Nanobody variants against a Parcubacteria ACT domain-containing protein

The target is an ACT domain-containing protein from the Parcubacteria group, possibly one domain of it: MTASLTIYTENKPAVIARIANLLRKRNISIEAIHADTKKMVARVYGAKASVIEIIAEFKDEHQCENVARQIERLINVLKVNSKIKF

The starting nanobody, numbered sequentially rather than by an antibody scheme: QVQLVESGGGLVQAGDSLTLSCAASGRTFSRYNMGWFRQHPGKEREFVASIFKNGGSTYYADSVKGRFTISRDDVKNMVYLQMNSLKPEDTAVYYCAAEELRDSGGYLDSEIYWGQGTQVTVSS

The two are predicted to dock like this:
């Protein structure tokens, strides 16, 4: 099952590596990854958010939802959205 | 849908220290980025400090950097502002804020929830 994850992060050096390692530990294959630094400033913080988009193969929808929740708990991760692809 | 209650404000002398507390109630405190803002008489509310969820970064306004320290306790649902070396210019109403981030049409957006404020007065 292919799904896309849209991951909003603080712009910190190790955040991509932490996300990739989480996926690697679960034997999840990344099909595509795109990272882009955004200039968005949240009202409560003085920092810019980055956007990381990952397309990956998941066992099922349950694994995808669980992985998205786990990524959202990582340091410097602000928000994770997931969408199922065909 | 978070409610915030500040406490610990009061009247102090220049050079004193003071700790502000913010108790959060409602749903999932650990999901919020937290901050402190202050409002001087007749002025707009200004940013003081923030602390990001999940052990994320702290940020400070230049005027308080090195004197103020923000911290959070996700078990007790508390946010703290330790204010050292207080100056008369720090006199303001201090507000706790909680930010919930949302994906809005492909762009990151936020909702901010505010506490009632606590007065800090620093006399010379």
């Amino acid at each position: 099952m292919t799904a896309s994850l849209t991951i909003y992060t603080e712009n910190k050096p190790a955040v991509i590596a932490r996300i990739a390692n989480l996926l690697r530990k679960r034997n999840i294959s990344i099909e595509a990854i795109h990272a882009d630094t955004k200039k968005m400033v949240a009202r409560v913080y003085g920092a810019k958010a980055s956007v990381i988009e990952i397309i990956a193969e998941f066992k099922d929808e349950h694994q995808c939802e669980n992985v998205a929740r786990q990524i959202e708990r990582l340091i410097n991760v602000l928000k994770v959205n997931s969408k199922i692809k065909f | 849908q978070v409610q915030l209650v500040e406490s610990g404000g009061g009247l102090v002398q220049a050079g004193d220290s003071l700790t502000l507390s913010c108790a959060a109630s409602g749903r999932t405190f650990s999901r919020y980025n937290m901050g402190w803002f202050r409002q001087h008489p007749g002025k707009e509310r200004e940013f003081v400090a923030s602390i990001f969820k999940n052990g994320g970064s702290t940020y400070y306004a230049d005027s308080v950097k090195g004197r103020f320290t923000i911290s959070r306790d996700d078990v007790k649902n508390m946010v703290y502002l330790q204010m050292n070396s207080l100056k008369p210019e720090d006199t303001a109403v201090y507000y706790c804020a909680a930010e919930e981030l949302r994906d809005s049409g492909g762009y990151l957006d936020s909702e901010i929830y505010w506490g009632q404020g606590t007065q800090v007065t620093v006399s010379s």

Every structure and binding outcome here comes from computation, and nothing has been measured.

The first variant swaps binder aspartate 103 to glutamate in CDR3, where Asp103 hydrogen-bonds to target strand residues Tyr8 and Asn81. It is predicted to leave the binder better able to bind, and becomes the baseline. Glu103 lies against both residues but here bonds only to Tyr8. Its extra reach may ease the fit, though the contacts alone do not explain the gain.

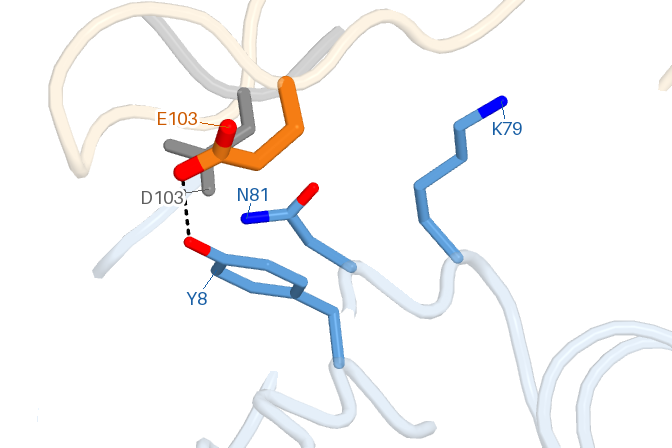
Aspartate 103 to glutamate, old side chain gray and new orange, with target Tyr8, Lys79 and Asn81 in blue. These views use one predicted model apiece and draw its polar contacts as dashes; the text follows the consensus of the predictions, so the two can differ.

The next variant swaps tyrosine 59 to phenylalanine in CDR2, and glutamate 99 to glutamine and isoleucine 112 to aspartate in CDR3. Tyr59 bonds to target Glu10 and rests on Ala47, Glu99 meets target Val44 and Tyr45, and Ile112 grazes Tyr45. The prediction flags a possible affinity gain, and all three swaps carry forward. Phe59 gives up the hydrogen bond and covers target Gly46 and Ala47, while Gln99 and Asp112 flank Tyr45. A closer fit around this loop may help, but no single swap can take the credit.

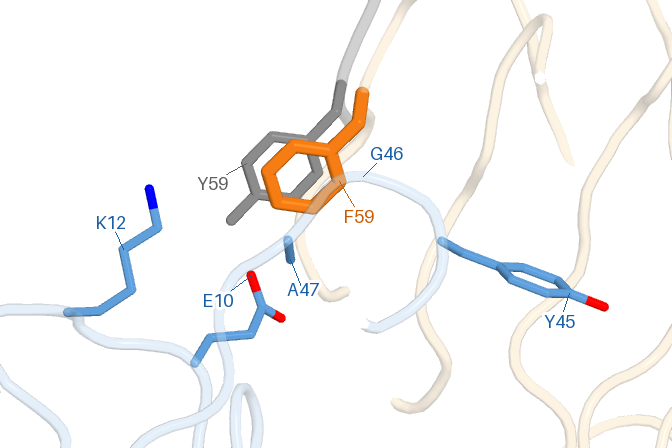
Tyrosine 59 to phenylalanine, with target Glu10, Tyr45, Gly46 and Ala47.

Glutamine 99 to threonine changes a binder residue lying against target Tyr45. It may render the binder less potent than the baseline, by prediction, and is dropped. Thr99 still reaches Tyr45, but binder Asp112 no longer does. A short, branched side chain probably supports this arrangement less well.

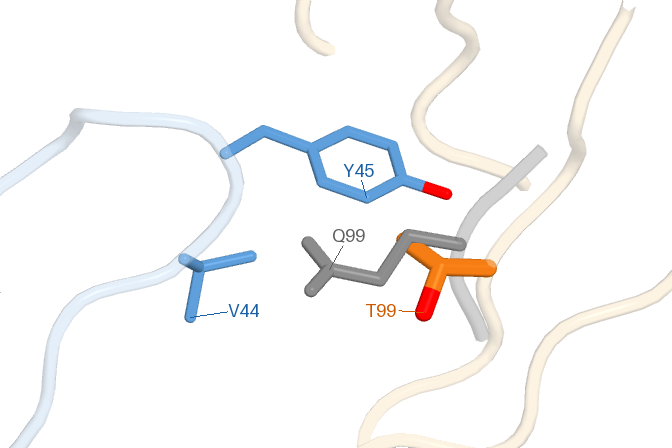
Glutamine 99 to threonine, with target Val44 and Tyr45.

Serine 50 to lysine and phenylalanine 59 to tryptophan come together in CDR2. Ser50 bonds to the backbone of target Tyr45, and Phe59 covers Gly46 and Ala47. With this pair, predicted binding weakens sharply, and the baseline stands. The model cannot place the binder reliably, so there are no contacts to read. Added bulk or a buried charge could be responsible.

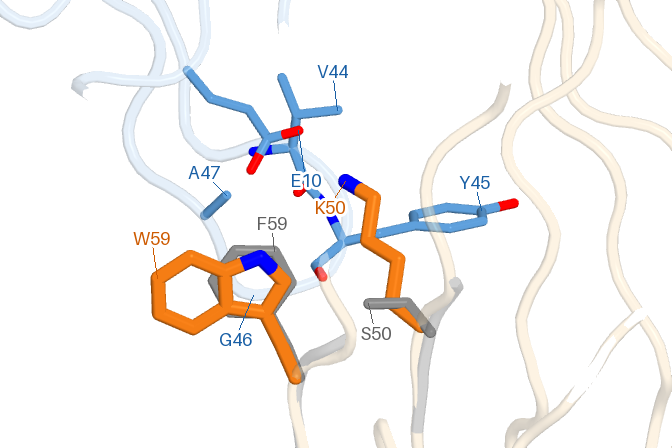
Serine 50 to lysine and phenylalanine 59 to tryptophan, overlaid on the earlier pose, with target Glu10 and Val44 through Ala47.

Another variant pairs asparagine 54 to aspartate in CDR2 with alanine 97 to aspartate in CDR3. Asn54 bonds to the target backbone at Glu72, Arg73 and Leu74, where a helix ends, and Ala97 only brushes Tyr45. Relative to the baseline, the modelled interaction is much weaker, and neither swap stays. Asp54 touches Arg73 without those bonds, while Asp97 bonds to Tyr45 and binder Asp112 loses contact with it. Aspartate cannot donate hydrogen bonds to backbone carbonyls as asparagine can, a plausible cause, although Asp97 may contribute.

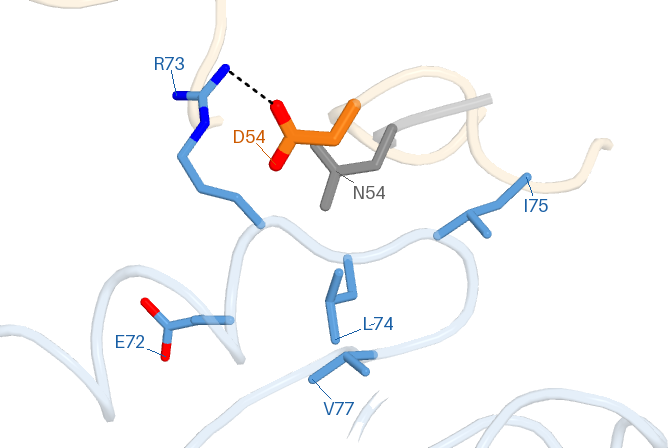
Asparagine 54 to aspartate, with target Glu72 through Ile75.

Phenylalanine 52 to leucine alters a CDR2 residue that spans target Glu10, Val44, Tyr45, Ala47 and Leu78. The takeaway is that predicted binding improves, and Leu52 joins the baseline. Leucine keeps only the Glu10 contact. Binder Ala97 settles against Tyr45, while binder Lys53 and Asn54 lose bonds to the backbone of target Glu72 and Arg73, respectively. These contacts do not account for the gain, though a smaller side chain may relieve crowding.

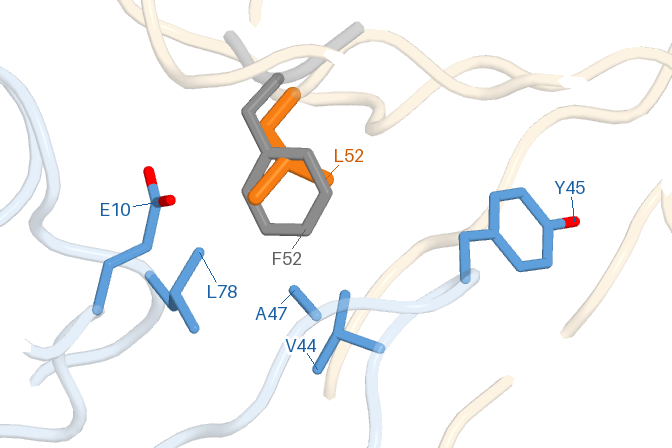
Phenylalanine 52 to leucine, with target Glu10, Val44, Tyr45, Ala47 and Leu78.

Phenylalanine 59 to tyrosine and glutamate 103 to aspartate restore two starting residues. Phe59 sits on target Gly46 and Ala47, and Glu103 now bonds to both Tyr8 and Asn81. The variant is predicted to bind about as well as the baseline, which is retained. Tyr59 recovers its bond to target Glu10, Asp103 keeps Asn81 but loses Tyr8, and binder Phe47 meets Gly46. The changes may offset each other, or each may matter little here.

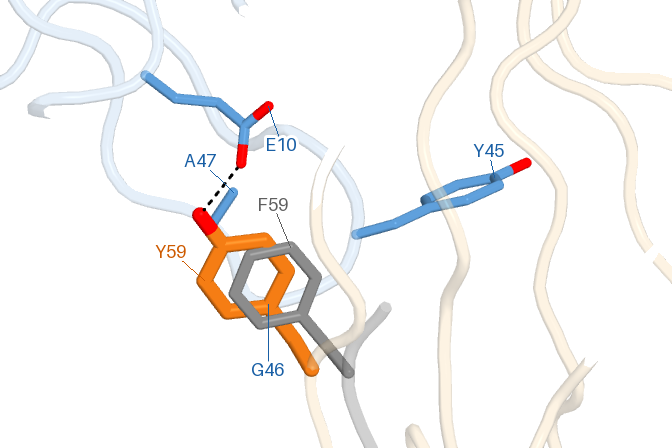
Phenylalanine 59 to tyrosine, with target Glu10, Tyr45, Gly46 and Ala47.

Leucine 52 to tryptophan replaces a binder side chain resting on target Glu10. The prediction flags a possible large affinity loss, and leucine stays. Trp52 reaches target Val44, Ala47 and Leu78 as well, and binder Lys53 gains a bond to the Val77 backbone. More contact evidently need not mean a better fit. Leucine outranks both aromatic residues tried, which suggests limited room.

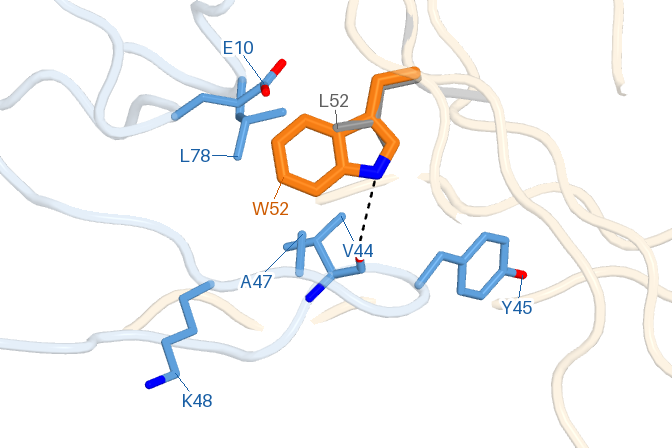
Leucine 52 to tryptophan, with target Glu10, Val44, Tyr45, Ala47 and Leu78.

Serine 50 to glutamine arrives with aspartate 109 to valine in CDR3. Ser50 bonds to the target's Tyr45 backbone, while Asp109 has no consistent partner on the target. The pair may render the binder more potent, according to the model, and both swaps carry forward. Gln50 bonds to the backbone of Val44 and Gly46. Binder Leu52 gains target Ala47, and binder Asn54 regains its Arg73 bond and leans on Leu74, although Ala97 leaves Tyr45. A long, neutral amide plausibly suits the exposed loop backbone, but Val109, still clear of the target, could help indirectly.

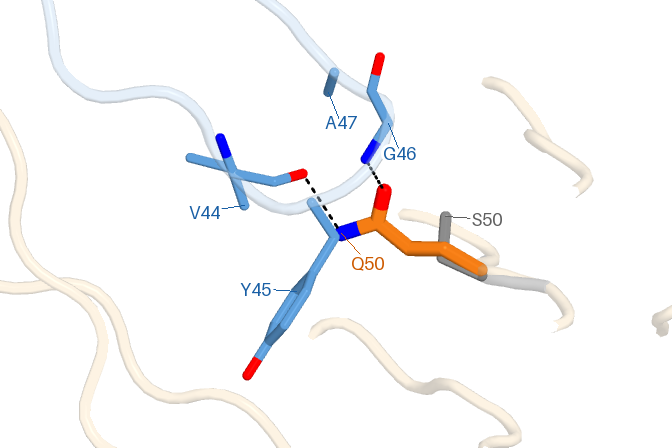
Serine 50 to glutamine, with target Val44 through Ala47.

Arginine 102 to tyrosine and tyrosine 107 to arginine both lie in CDR3. Arg102 skims target Lys79, and Tyr107 skims target Tyr8 and Val41. With these swaps, predicted binding holds about steady, and the baseline is unchanged. Tyr102 and Arg107 remain at the fringe, near Lys79 and Tyr8 respectively, which probably explains the tolerance. Binder Asn54 also stops leaning on target Leu74, with no evident cost.

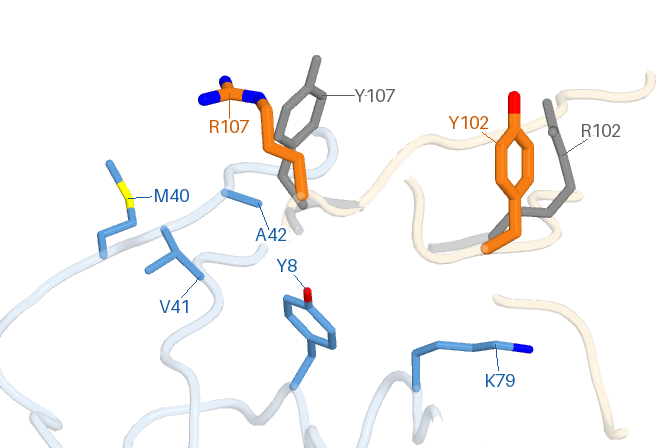
Arginine 102 to tyrosine and tyrosine 107 to arginine, with target Tyr8, Val41 and Lys79.

Glutamine 99 to proline returns to the binder position beside target Tyr45. Relative to the baseline, the computed interaction is far weaker, and the swap is discarded. Pro99 still touches Tyr45, but the binder shifts. Despite some new contacts, its Lys53 loses a salt bridge to target Glu72 and its hold on Leu78. Proline's constrained backbone may reshape CDR3 enough to disturb CDR2's seating too.

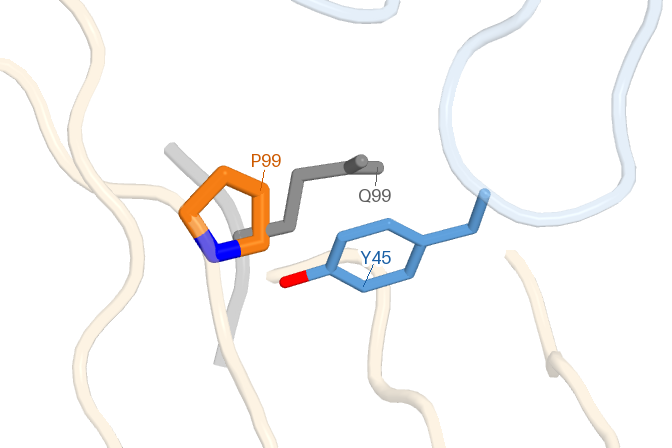
Glutamine 99 to proline beside target Tyr45, with the old binder overlaid on the new pose.

Tyrosine 107 to arginine, now alone, replaces the binder's glancing contact with target Tyr8 and Val41. The takeaway is that modelled binding is essentially unchanged, so Tyr107 remains. Arg107 only grazes Tyr8, again suggesting that this position contributes little.

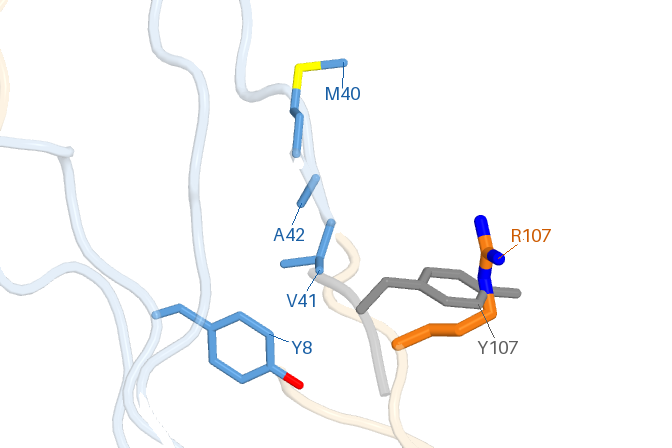
Tyrosine 107 to arginine, with target Tyr8, Met40, Val41 and Ala42.

Glutamine 99 to glutamate puts the starting residue back where Gln99 meets target Tyr45. The variant is predicted to leave the binder much less able to bind, and is set aside. No dependable binding arrangement emerges. The side chains are similar in shape, so charge is the likely issue. Glu99 does contact the target in the starting design, but may now clash electrostatically with binder Asp112, which also borders Tyr45.

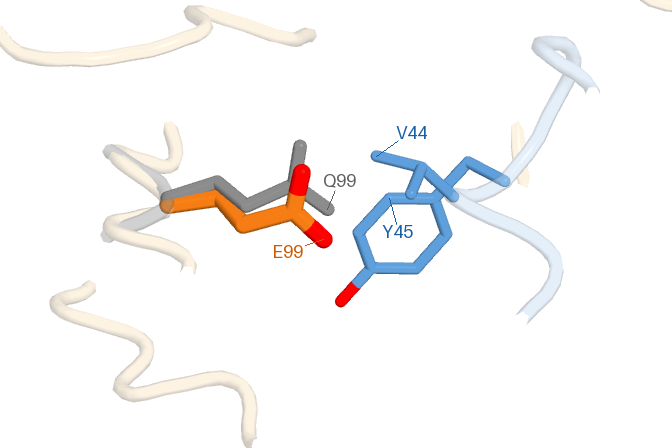
Glutamine 99 to glutamate, overlaid on the earlier pose, with target Val44 and Tyr45.

Asparagine 54 to alanine removes the binder amide that bonds to the backbone of target Glu72, Arg73 and Leu74. The prediction flags a possible steep affinity loss, and Asn54 is kept. Ala54 merely brushes Arg73 and Ile75. Binder Lys53 trades its Glu72 salt bridge and Leu78 bond for backbone bonds to Glu72 and Val77, and binder Asp112 leaves Tyr45. This lone swap suggests that the amide anchors CDR2 at the helix end.

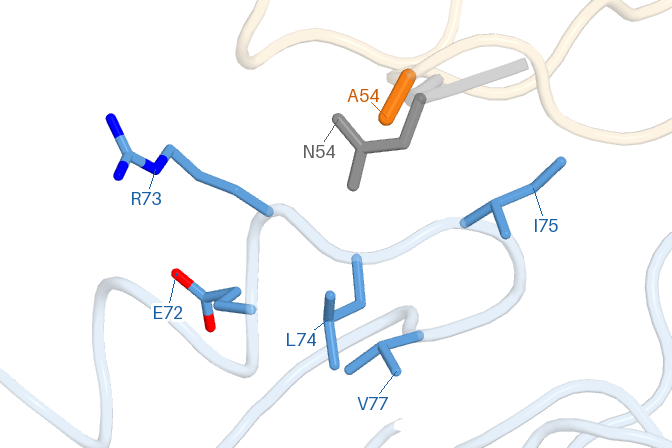
Asparagine 54 to alanine, with target Glu72 through Ile75.

Phenylalanine 59 to glycine takes away the binder ring covering target Gly46 and Ala47. It may render the binder far less potent, by prediction, so Phe59 stays. Gly59 makes no lasting contact, and binder Gln50, Leu52 and Asn54 lose their links to target Gly46, Ala47 and the Arg73 backbone, respectively. The ring probably both covers these small residues and steadies CDR2.

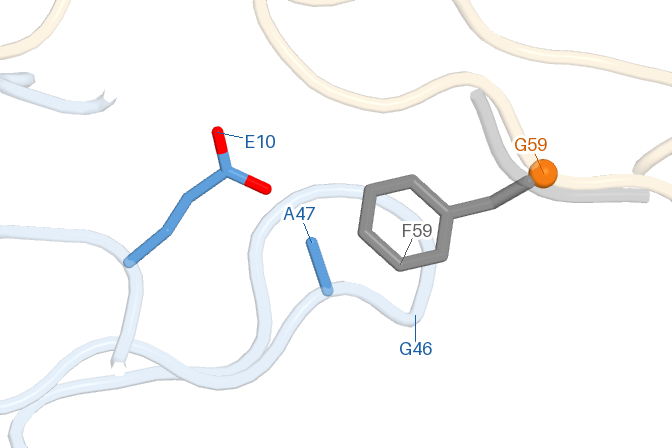
Phenylalanine 59 to glycine, with target Glu10, Gly46 and Ala47.

Asparagine 54 to proline, phenylalanine 59 to isoleucine and tyrosine 107 to glutamate form one variant. The old residues respectively bond to the target's helix end, cover Gly46 and Ala47, and skim Tyr8 and Val41. With all three, predicted binding weakens greatly, and none is adopted. Ile59 keeps the ring's partners and Glu107 stays peripheral, but Pro54 only grazes target Ile75, and binder Lys53 loses its salt bridge. The missing amide is the likeliest cause, given the alanine result, though it is not isolated here.

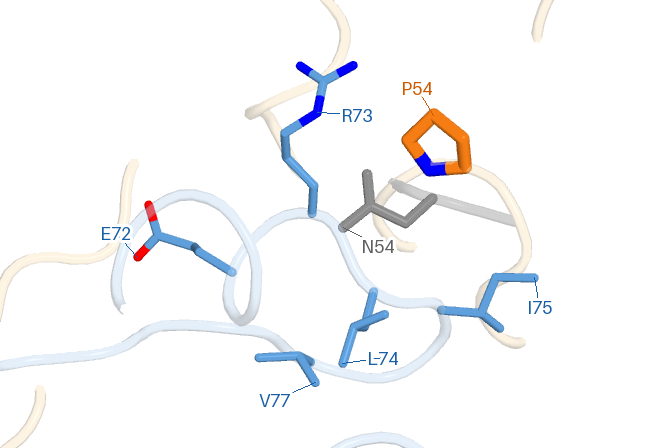
Asparagine 54 to proline, with target Glu72 through Ile75.

Phenylalanine 59 to threonine is combined with leucine 101 to glutamine and tyrosine 107 to tryptophan. Phe59 covers target Gly46 and Ala47, Leu101 in CDR3 nestles against target Val44 and Leu78, and Tyr107 skims Tyr8 and Val41. Relative to the baseline, the predicted interaction is much weaker, and the variant is dropped. Its position on the target is too uncertain to interpret. Making two hydrophobic contacts polar could explain this, but the swaps cannot be separated.

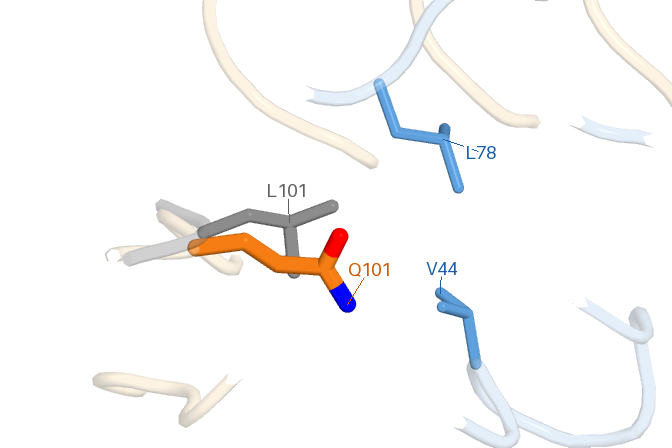
Leucine 101 to glutamine, with target Val44 and Leu78.

The best design overall carries Gln50, Leu52, Phe59, Gln99, Glu103, Val109 and Asp112. It is predicted to bind far better than the start, with moderate confidence in its interface.

Its sequence: QVQLVESGGGLVQAGDSLTLSCAASGRTFSRYNMGWFRQHPGKEREFVAQILKNGGSTFYADSVKGRFTISRDDVKNMVYLQMNSLKPEDTAVYYCAAQELRESGGYLVSEDYWGQGTQVTVSS

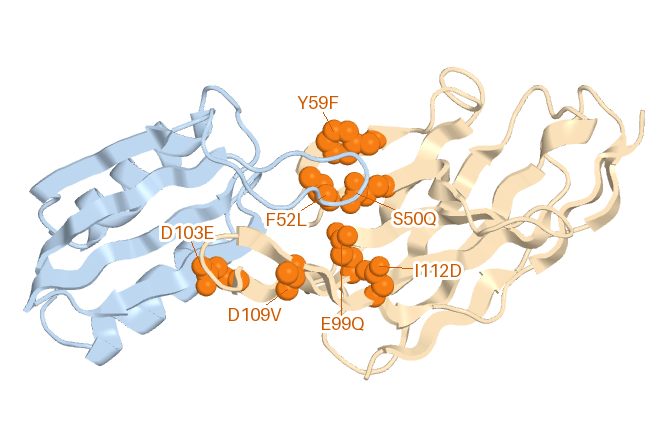
The final complex, target pale blue and binder pale orange, with side chains that differ from the start as orange spheres.

Against this target, the predictions favor neutral amides facing exposed backbone: binder Asn54 at the Glu72 to Leu74 helix end and, less certainly, Gln50 along the Val44 to Gly46 loop. They favor a compact hydrophobic residue at binder position 52 and an aromatic ring at 59, over target Gly46 and Ala47. Target Tyr45 is best met by neutral Gln99, alongside binder Asp112 and framework Phe37 and Phe47.

The favored design also has binder Lys53 salt-bridging target Glu72, Ser57 bonding to Glu10, Glu103 and the Gly106 backbone bonding to Tyr8, and Leu101 and Leu108 against Leu78. Of these binder residues, only position 103 is tested alone. Positions 102 and 107 appear tolerant. The predictions argue against tryptophan at 52, losing the amide at 54, glycine at 59, and threonine, proline or glutamate at 99.